Biochemist: The target is a bacterial OmpA-like domain-containing protein, possibly just one domain of it: MQTVFRHMLSGWISAAVLLFVGENSYACDGSGNLPGQNFDLMFEQNAATVSEEQAKKLEDWVSKMLLQFPIREGVGVSGVAEPVETDPEELSARRAESARQLLVHLGLNKERYAVHSYVYERMSVQDDENAKRAEITLLPGCPDNCCVNK

The starting binder is a nanobody, numbered sequentially rather than by an antibody scheme: QVQLQESGGGLEQAGDSLRLSCAASGLTRNSNIIGWFRQAPGKEREFVAYIDIRSGSTYYTNSVKGRFTISRDNAKNTVYLQMNSLKPEDTAVYYCARITMGFPEEAERYADYWGQGTQVTVSS

Predicted starting complex, target first:
């Protein structure tokens, strides 16, 4: 009984690991870009300043991105504010700019930037619990892991 | 996985209107730009328009500006291309694609998932 149970648990763990690895695998279909790498930079209500804790998390993420992806096609930044926040259109834009400036300071300073902002709108029953953020995407380029000229 | 399905292509006369649909599934929060491209016989594929389905921001290539309108229905996970005042030069296979970064001048470079295409033919 224990031997069968251990083999079944080992099989489930291996399948779960394969699923996570498979979901994080890079695809090289189309123009040779790898899947975007994402980070959410969180803000306090009505704030566009980056907290010390969030700046540290972003620094760690950027360091990982620079190490893992030497070729980078671009960085996307979307500032987001909740409708209940003060002047949320302006706040969302300030969050995007704060994030962009910090990313450049942390070493993503050679990349093209696409910067946007919006006020969060509920779109489904699966709402974001906290949309006070800047959504950051780094787009890796070839020839990084799988993208070859063909 | 991201999947895109075009529909609504057909044969039209110059001056007519046609609406294309792109049904999208598997989009994530950070994969929210859908674009239309077209490829005429013997030509390279060219960018037509895109929309950021979360922010509503749009961009159009100059040759379609004022004639084509891109829009979204987020409840249906569908993007539309309304094509008015059709010209024979609009004859092409139309593709929808997910675009990872909103750099309009190089939009195809940043497209990573594609539909199969739908044919639009405009006769004079």
């Amino acid at each position: 009984m224990q031997t069968v149970f251990r083999h079944m648990l080992s099989g489930w763990i291996s399948a779960a690991v394969l699923l996570f690895v498979g979901e994080n695998s890079y695809a090289c279909d189309g123009s040779g870009n790898l899947p975007g790498q994402n980070f959410d930079l969180m803000f306090e209500q009505n704030a566009a300043t980056v907290s010390e804790e969030q700046a540290k998390k972003l620094e760690d993420w950027v360091s990982k991105m620079l190490l893992q992806f030497p070729i980078r096609e671009g960085v996307g930044v979307s500032g987001v504010a909740e409708p209940v926040e003060t002047d949320p259109e302006e706040l969302s834009a300030r969050r995007a700019e704060s994030a962009r400036q910090l990313l450049v300071h942390l070493g993503l300073n050679k990349e093209r930037y696409a910067v946007h902002s919006y006020v969060y709108e509920r779109m489904s029953v699966q709402d974001d619990e906290n949309a006070k953020r800047a959504e950051i995407t780094l787009l890796p380029g070839c020839p990084d892991n799988c993208c070859v000229n063909k | 996985q991201v999947q895109l399905q075009e529909s609504g292509g057909g044969l039209e006369q110059a001056g007519d209107s046609l609406r294309l649909s792109c049904a999208a599934s598997g989009l994530t929060r950070n994969s929210n730009i859908i674009g239309w491209f077209r490829q005429a016989p013997g030509k390279e594929r060219e960018f037509v328009a895109y929309i950021d389905i979360r922010s509503g921001s749009t961009y159009y290539t100059n040759s379609v500006k004022g004639r084509f309108t891109i829009s979204r229905d987020n409840a249906k996970n569908t993007v539309y291309l309304q094509m008015n005042s059709l010209k024979p030069e609009d004859t092409a296979v139309y593709y929808c694609a997910r675009i990872t970064m909103g750099f309009p001048e190089e939009a195809e470079r940043y497209a990573d998932y594609w539909g199969q295409g739908t044919q639009v033919t405009v006769s004079s």

Where does it sit?

Structural biologist: Across several strands and neighbouring loops. Its CDR3 covers the target's Glu73 to Gly76, Arg112 to Ala114 and Leu139. CDR1 lies by Asn38 and Asp40, and CDR2 by Tyr118. All structures and binding effects here are computed, not measured.

Biochemist: Does S55D+Y110V make the association less stable?

Structural biologist: Yes, much less, by prediction. The binder's Ser55 in CDR2 touches the target's Tyr118, and its Tyr110 in CDR3 rests against Glu73 and Leu139. The mutant has no reliable placement, so neither mutation can be singled out.

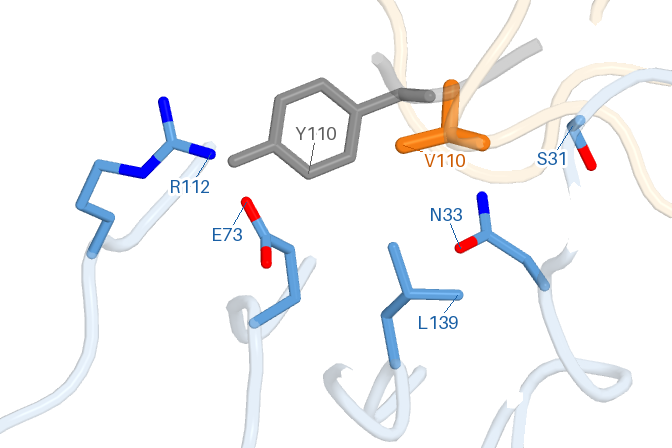
Y110V near target Glu73 and Leu139, with the old side chain gray, the new one orange and target residues blue. Throughout, dashed lines are the polar contacts of just the one model drawn; only those that persist from model to model count as bonds in the text.

Biochemist: Is binding better after N30Y, or not?

Structural biologist: Far better, as predicted, and this becomes the incumbent. In CDR1, Asn30 only leans on the target's Asn38. Tyrosine keeps that, reaches Glu135 and hydrogen-bonds to Asp40. A ring tipped with a hydroxyl seems to suit this polar strand surface.

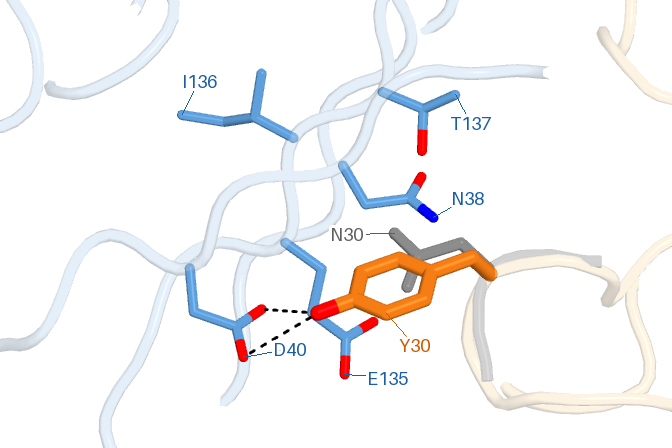
N30Y with target Asn38, Asp40 and Glu135.

Biochemist: How does Y30Q+A111V rank against the incumbent?

Structural biologist: Far below it in predicted binding. Gln30 keeps tyrosine's partners, but the backbone hydrogen bond from CDR3 position 111 moves from the target's Ser31 to Asn33. The binder shifts, and its Arg29 loses packing against Glu135. Either mutation could be responsible.

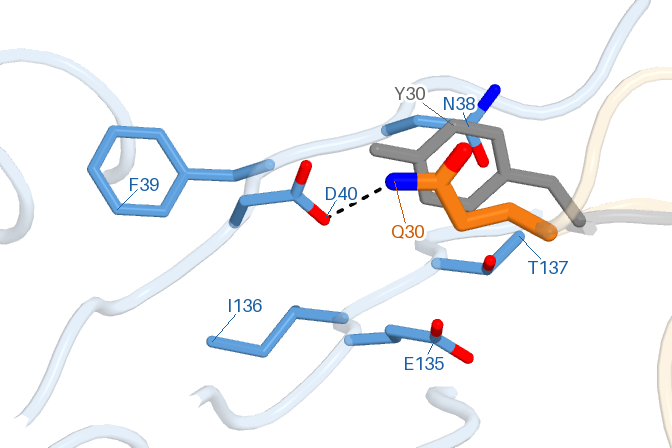
Y30Q with target Asn38, Asp40 and Glu135.

Biochemist: Does Y30R+T100L destabilize the complex?

Structural biologist: Yes, it is predicted to be less stable. Arg30 makes a salt bridge with the target's Asp40 and hydrogen bonds to Thr137 and the backbone of Phe39 and Ile136. In CDR3, Leu100 touches Leu139 as threonine does. The binder's Arg29 again loses packing against Glu135. Extra polar contacts don't guarantee a gain, though the blame can't be divided.

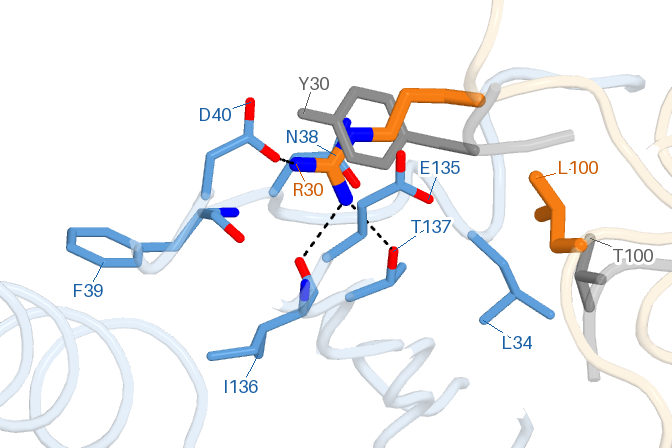
Y30R+T100L with target Phe39, Asp40, Ile136 and Thr137.

Biochemist: Is binding better with M101F?

Structural biologist: No, the prediction is worse. CDR3's Met101 lies over the target's Gly74, Val75, Gly76, Thr137 and Leu139. Phenylalanine keeps these and adds Ala114, so lost contacts aren't the explanation. Perhaps a flexible chain fits this glycine-rich strand better than a rigid ring.

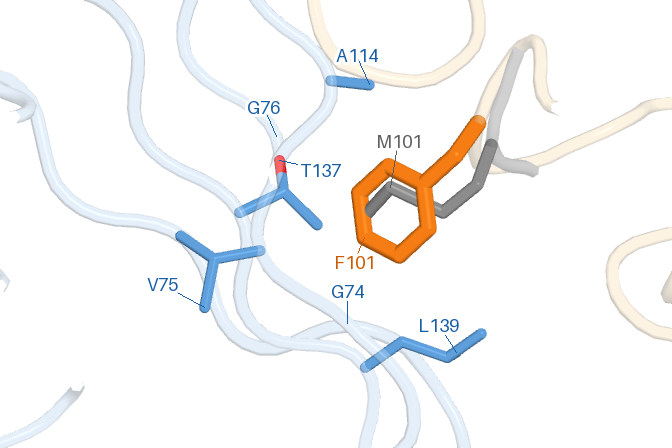
M101F with target Gly74 to Gly76, Ala114, Thr137 and Leu139.

Biochemist: Where does S55G rank?

Structural biologist: Below the incumbent, by prediction. Ser55 only grazes the target's Ser117 and Tyr118, and glycine just Tyr118. Further off, the binder's Arg29 loses packing against Glu135, and Arg109 its backbone hydrogen bond to Asn33. Glycine may loosen CDR2, but the local contacts explain little.

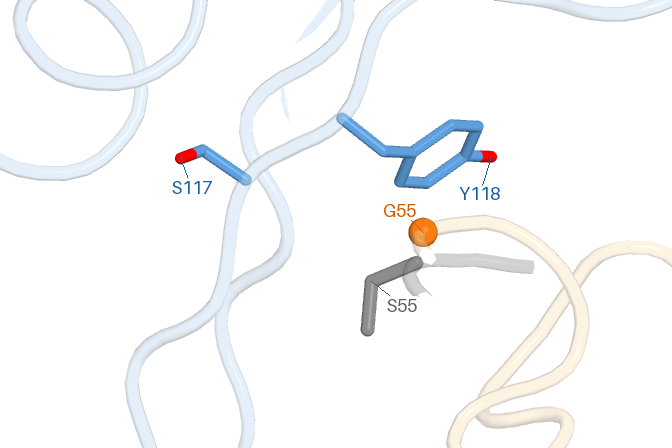
S55G with target Ser117 and Tyr118.

Biochemist: Does Y110W make the association less stable?

Structural biologist: Yes, the modelled loss is large. Tryptophan gives up tyrosine's contact with the target's Leu139 and settles on Gly74, which the binder's Met101 loses. The whole nanobody moves, suggesting the larger ring crowds this spot.

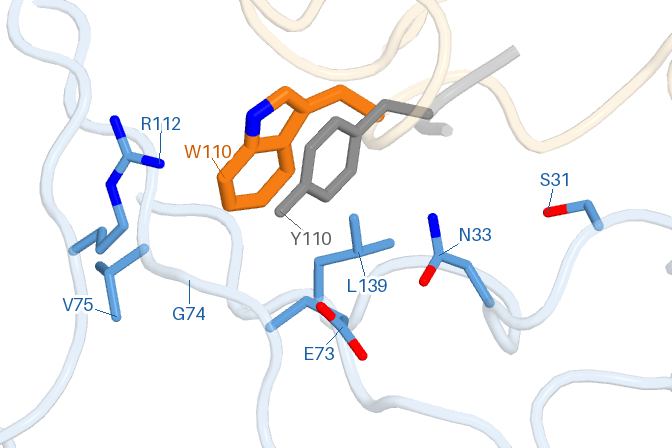
Y110W with target Glu73, Gly74 and Leu139.

Biochemist: Is binding better after T100Q, or not?

Structural biologist: Better, the prediction says, so it joins Tyr30 in the incumbent. Glutamine keeps threonine's contact with the target's Leu139 and adds a hydrogen bond to the backbone of Leu34, presumably through its longer reach. The binder's Phe103 also gains Gly74, and Tyr110 hydrogen-bonds to Glu73.

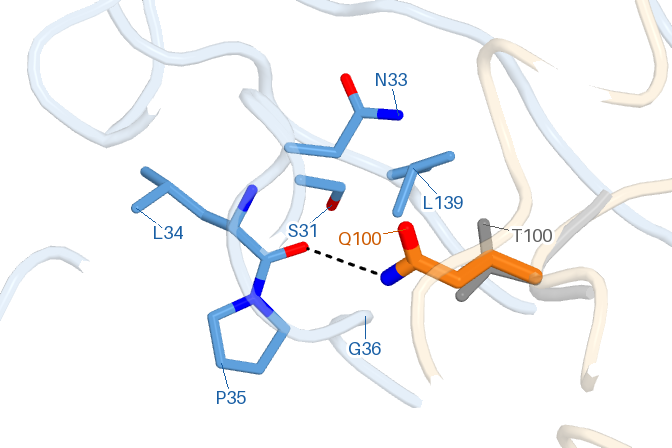
T100Q with target Leu34 and Leu139.

Biochemist: How should E106D+Y110F be ranked?

Structural biologist: Above the incumbent in predicted binding, and both are carried forward. In CDR3, Asp106 preserves glutamate's salt bridge with the target's Arg112. Phe110 stays against Glu73 and Leu139, dropping the Asn33 contact and the hydrogen bond to Glu73. The binder's Ser57 gains a hydrogen bond to His116. Neither mutation can take the credit alone.

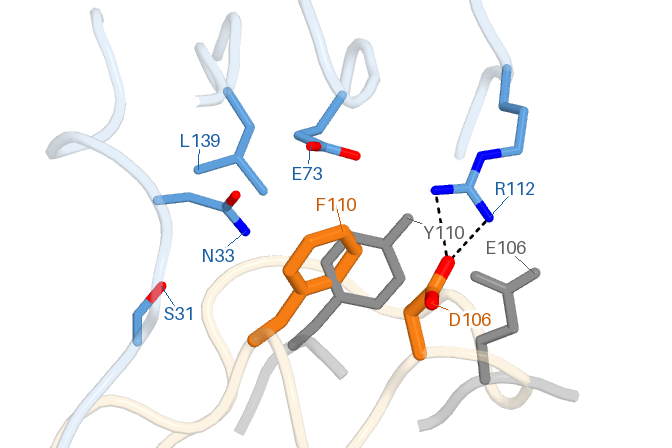
E106D+Y110F with target Glu73, Arg112 and Leu139.

Biochemist: Does F110L make the complex less stable?

Structural biologist: No, computed stability is about the same, and Phe110 stays. Leucine holds on to the target's Glu73 but lets go of Leu139, so neither that contact nor a ring appears essential here.

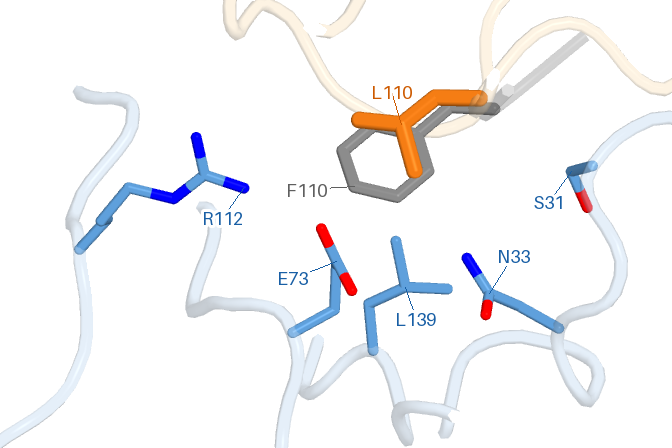
F110L with target Glu73 and Leu139.

Biochemist: Is binding better with D112R in the binder's CDR3?

Structural biologist: No, it is predicted to be far worse. The aspartate has no consistent target contact, and arginine merely brushes the target's Asn33 and Leu34. Yet the binder repositions, and Ser57 loses its bond to His116. Perhaps Asp112 helps shape CDR3, which a charge reversal would disturb.

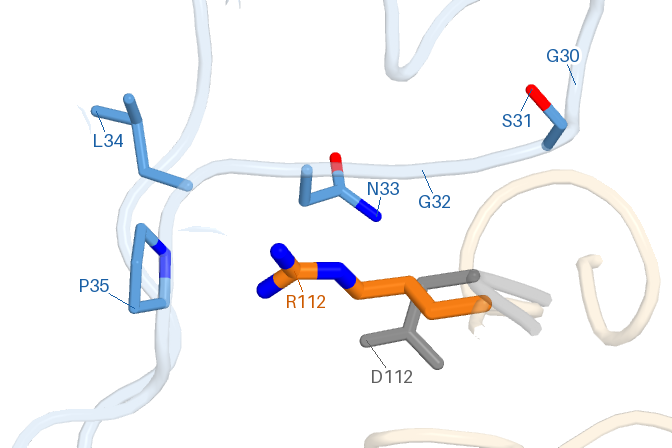
D112R with target Asn33 and Leu34.

Biochemist: How does M101F rank against the present incumbent?

Structural biologist: Far below, by prediction. The ring touches the same target residues as methionine, but the binder's hydrogen bonds from Gln100 to Leu34 and Ser57 to His116 disappear. That again suggests a poor fit of shape, here felt by other residues.

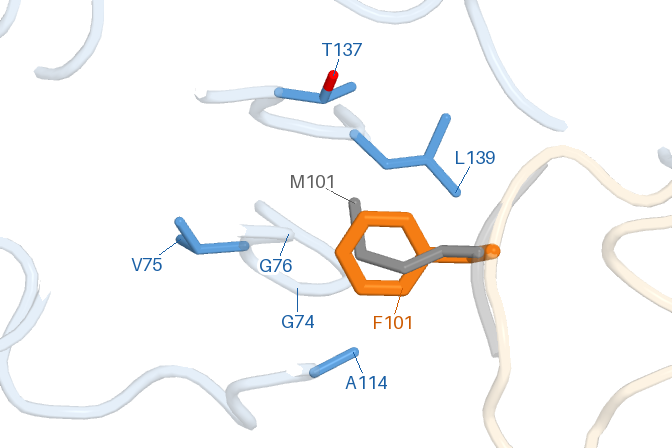
M101F with target Gly74 to Gly76, Thr137 and Leu139.

Biochemist: Does F103E destabilize the association?

Structural biologist: Yes, greatly, in the prediction. CDR3's Phe103 spans the target's Gly74, Arg112, Tyr113 and Ala114, while glutamate retains only Ala114 and forms no salt bridge with Arg112. The binder shifts, losing the Ser57 and Gln100 hydrogen bonds. This patch seems to need a broad nonpolar face.

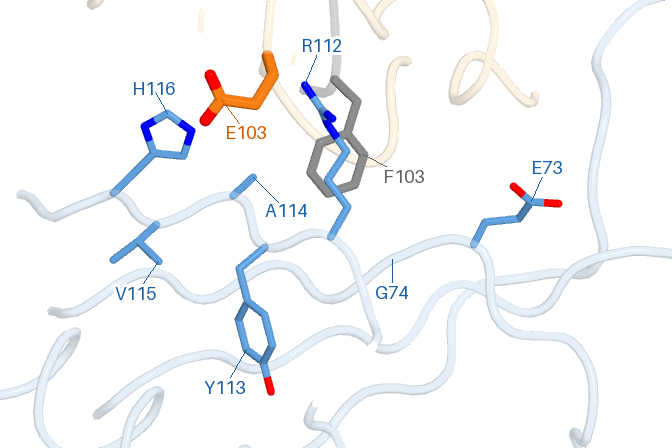
F103E with target Gly74, Arg112, Tyr113 and Ala114.

Biochemist: Is binding better after S55D alone, or not?

Structural biologist: Not better; the prediction is essentially unchanged, so serine stays. Where serine only skims the target's His116, aspartate hydrogen-bonds to it, but the binder's Ser57 loses its own bond there. Arg54 gains a salt bridge with Glu135, to no net benefit. This casts suspicion on Y110V in the earlier pair, though the background differs.

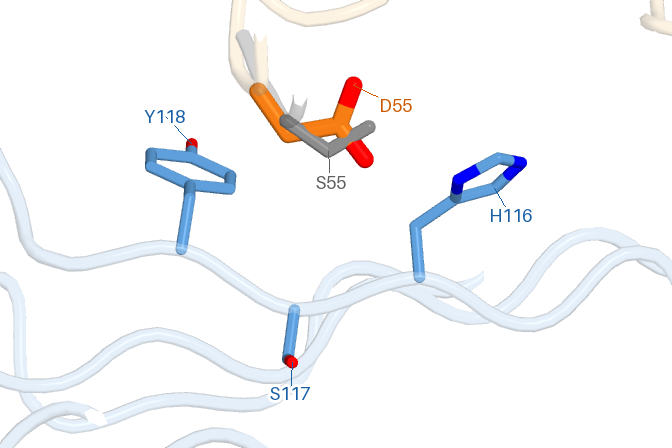
S55D with target His116, Ser117 and Tyr118.

Biochemist: Where does F103H rank?

Structural biologist: Far below the incumbent in modelled binding. Of phenylalanine's target partners, histidine keeps only Arg112, and the binder's Met101 loses Gly76 and Thr137. New polar contacts from Arg54 don't compensate. A smaller, polar ring evidently isn't enough.

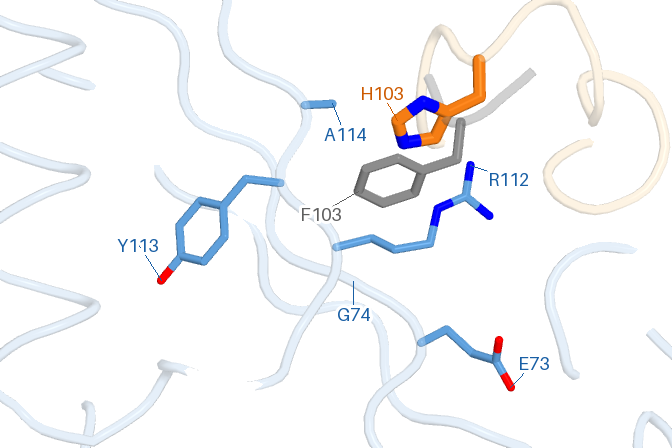
F103H with target Gly74, Arg112, Tyr113 and Ala114.

Biochemist: Does the reversion Q100T make the association less stable?

Structural biologist: Yes, predicted stability falls. Threonine still touches the target's Leu139, but the hydrogen bond to Leu34 goes, as does the one from binder Ser57 to His116. That supports the earlier reading of glutamine.

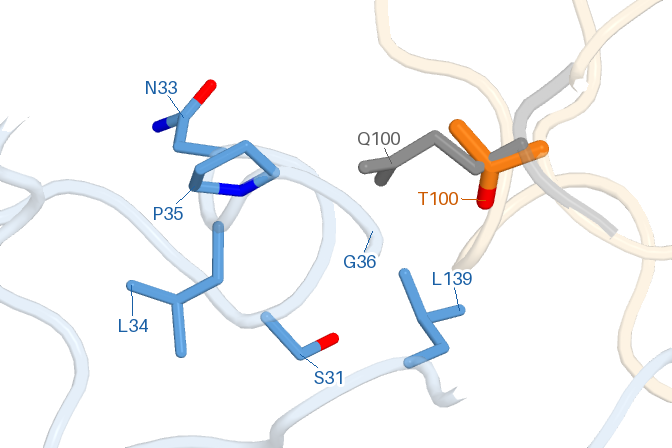
Q100T with target Leu34 and Leu139.

Biochemist: And is binding better with Q100D?

Structural biologist: No, it is computed to be worse. Aspartate keeps the target's Leu139 but hydrogen-bonds to Ser31 instead of the Leu34 backbone. Shorter and charged, it apparently cannot stand in for glutamine's amide.

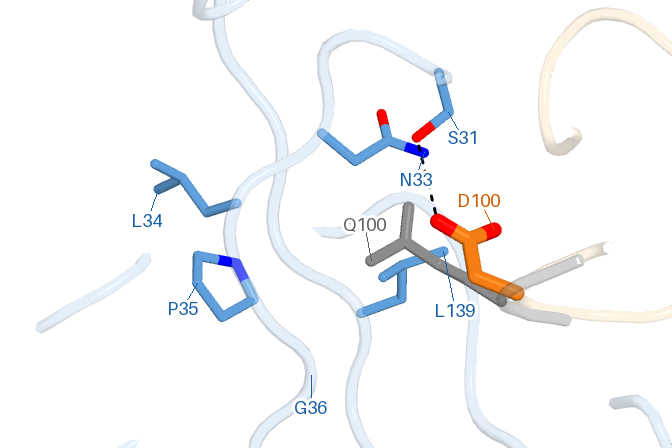
Q100D with target Ser31, Leu34 and Leu139.

Biochemist: So which design is best overall?

Structural biologist: The one carrying N30Y+T100Q+E106D+Y110F. Its interface is modelled with confidence, and its predicted binding is far better than at the start. Its sequence is: QVQLQESGGGLEQAGDSLRLSCAASGLTRYSNIIGWFRQAPGKEREFVAYIDIRSGSTYYTNSVKGRFTISRDNAKNTVYLQMNSLKPEDTAVYYCARIQMGFPEDAERFADYWGQGTQVTVSS

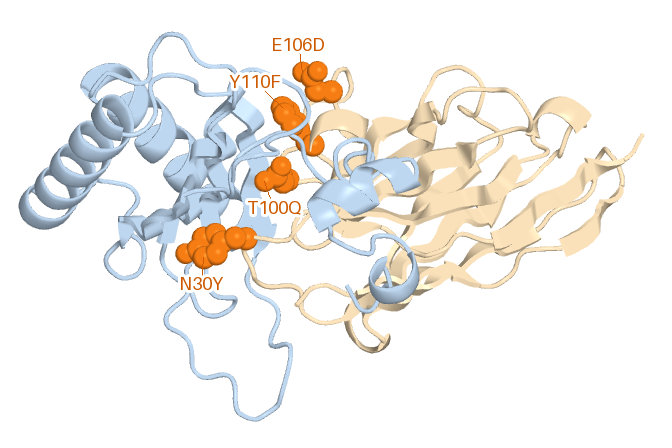
The final complex, with the target pale blue, the binder pale orange and the side chains that differ from the start as orange spheres.

Biochemist: What does this target want from a binder?

Structural biologist: The predictions favor a nonpolar CDR3 core: flexible methionine at 101 over the target's Gly74 to Gly76, phenylalanine at 103 against Arg112 to Ala114, and phenylalanine or leucine at 110 beside Glu73. Around it they favor polar groups with enough reach, namely tyrosine at 30 for the target's Asp40 and glutamine at 100 for the Leu34 backbone.

Salt bridges complete the modelled interface: binder Arg29 with Asp40 and Glu135, Glu105 and Asp106 with the target's Arg112, and binder Arg109 with Glu73. Their individual worth is untested.

In the binder, the predictions argue against phenylalanine at 101, glutamate or histidine at 103, tryptophan at 110, shorter side chains at 100, glycine at 55, and arginine in place of Asp112, even though that aspartate makes no lasting contact with the target.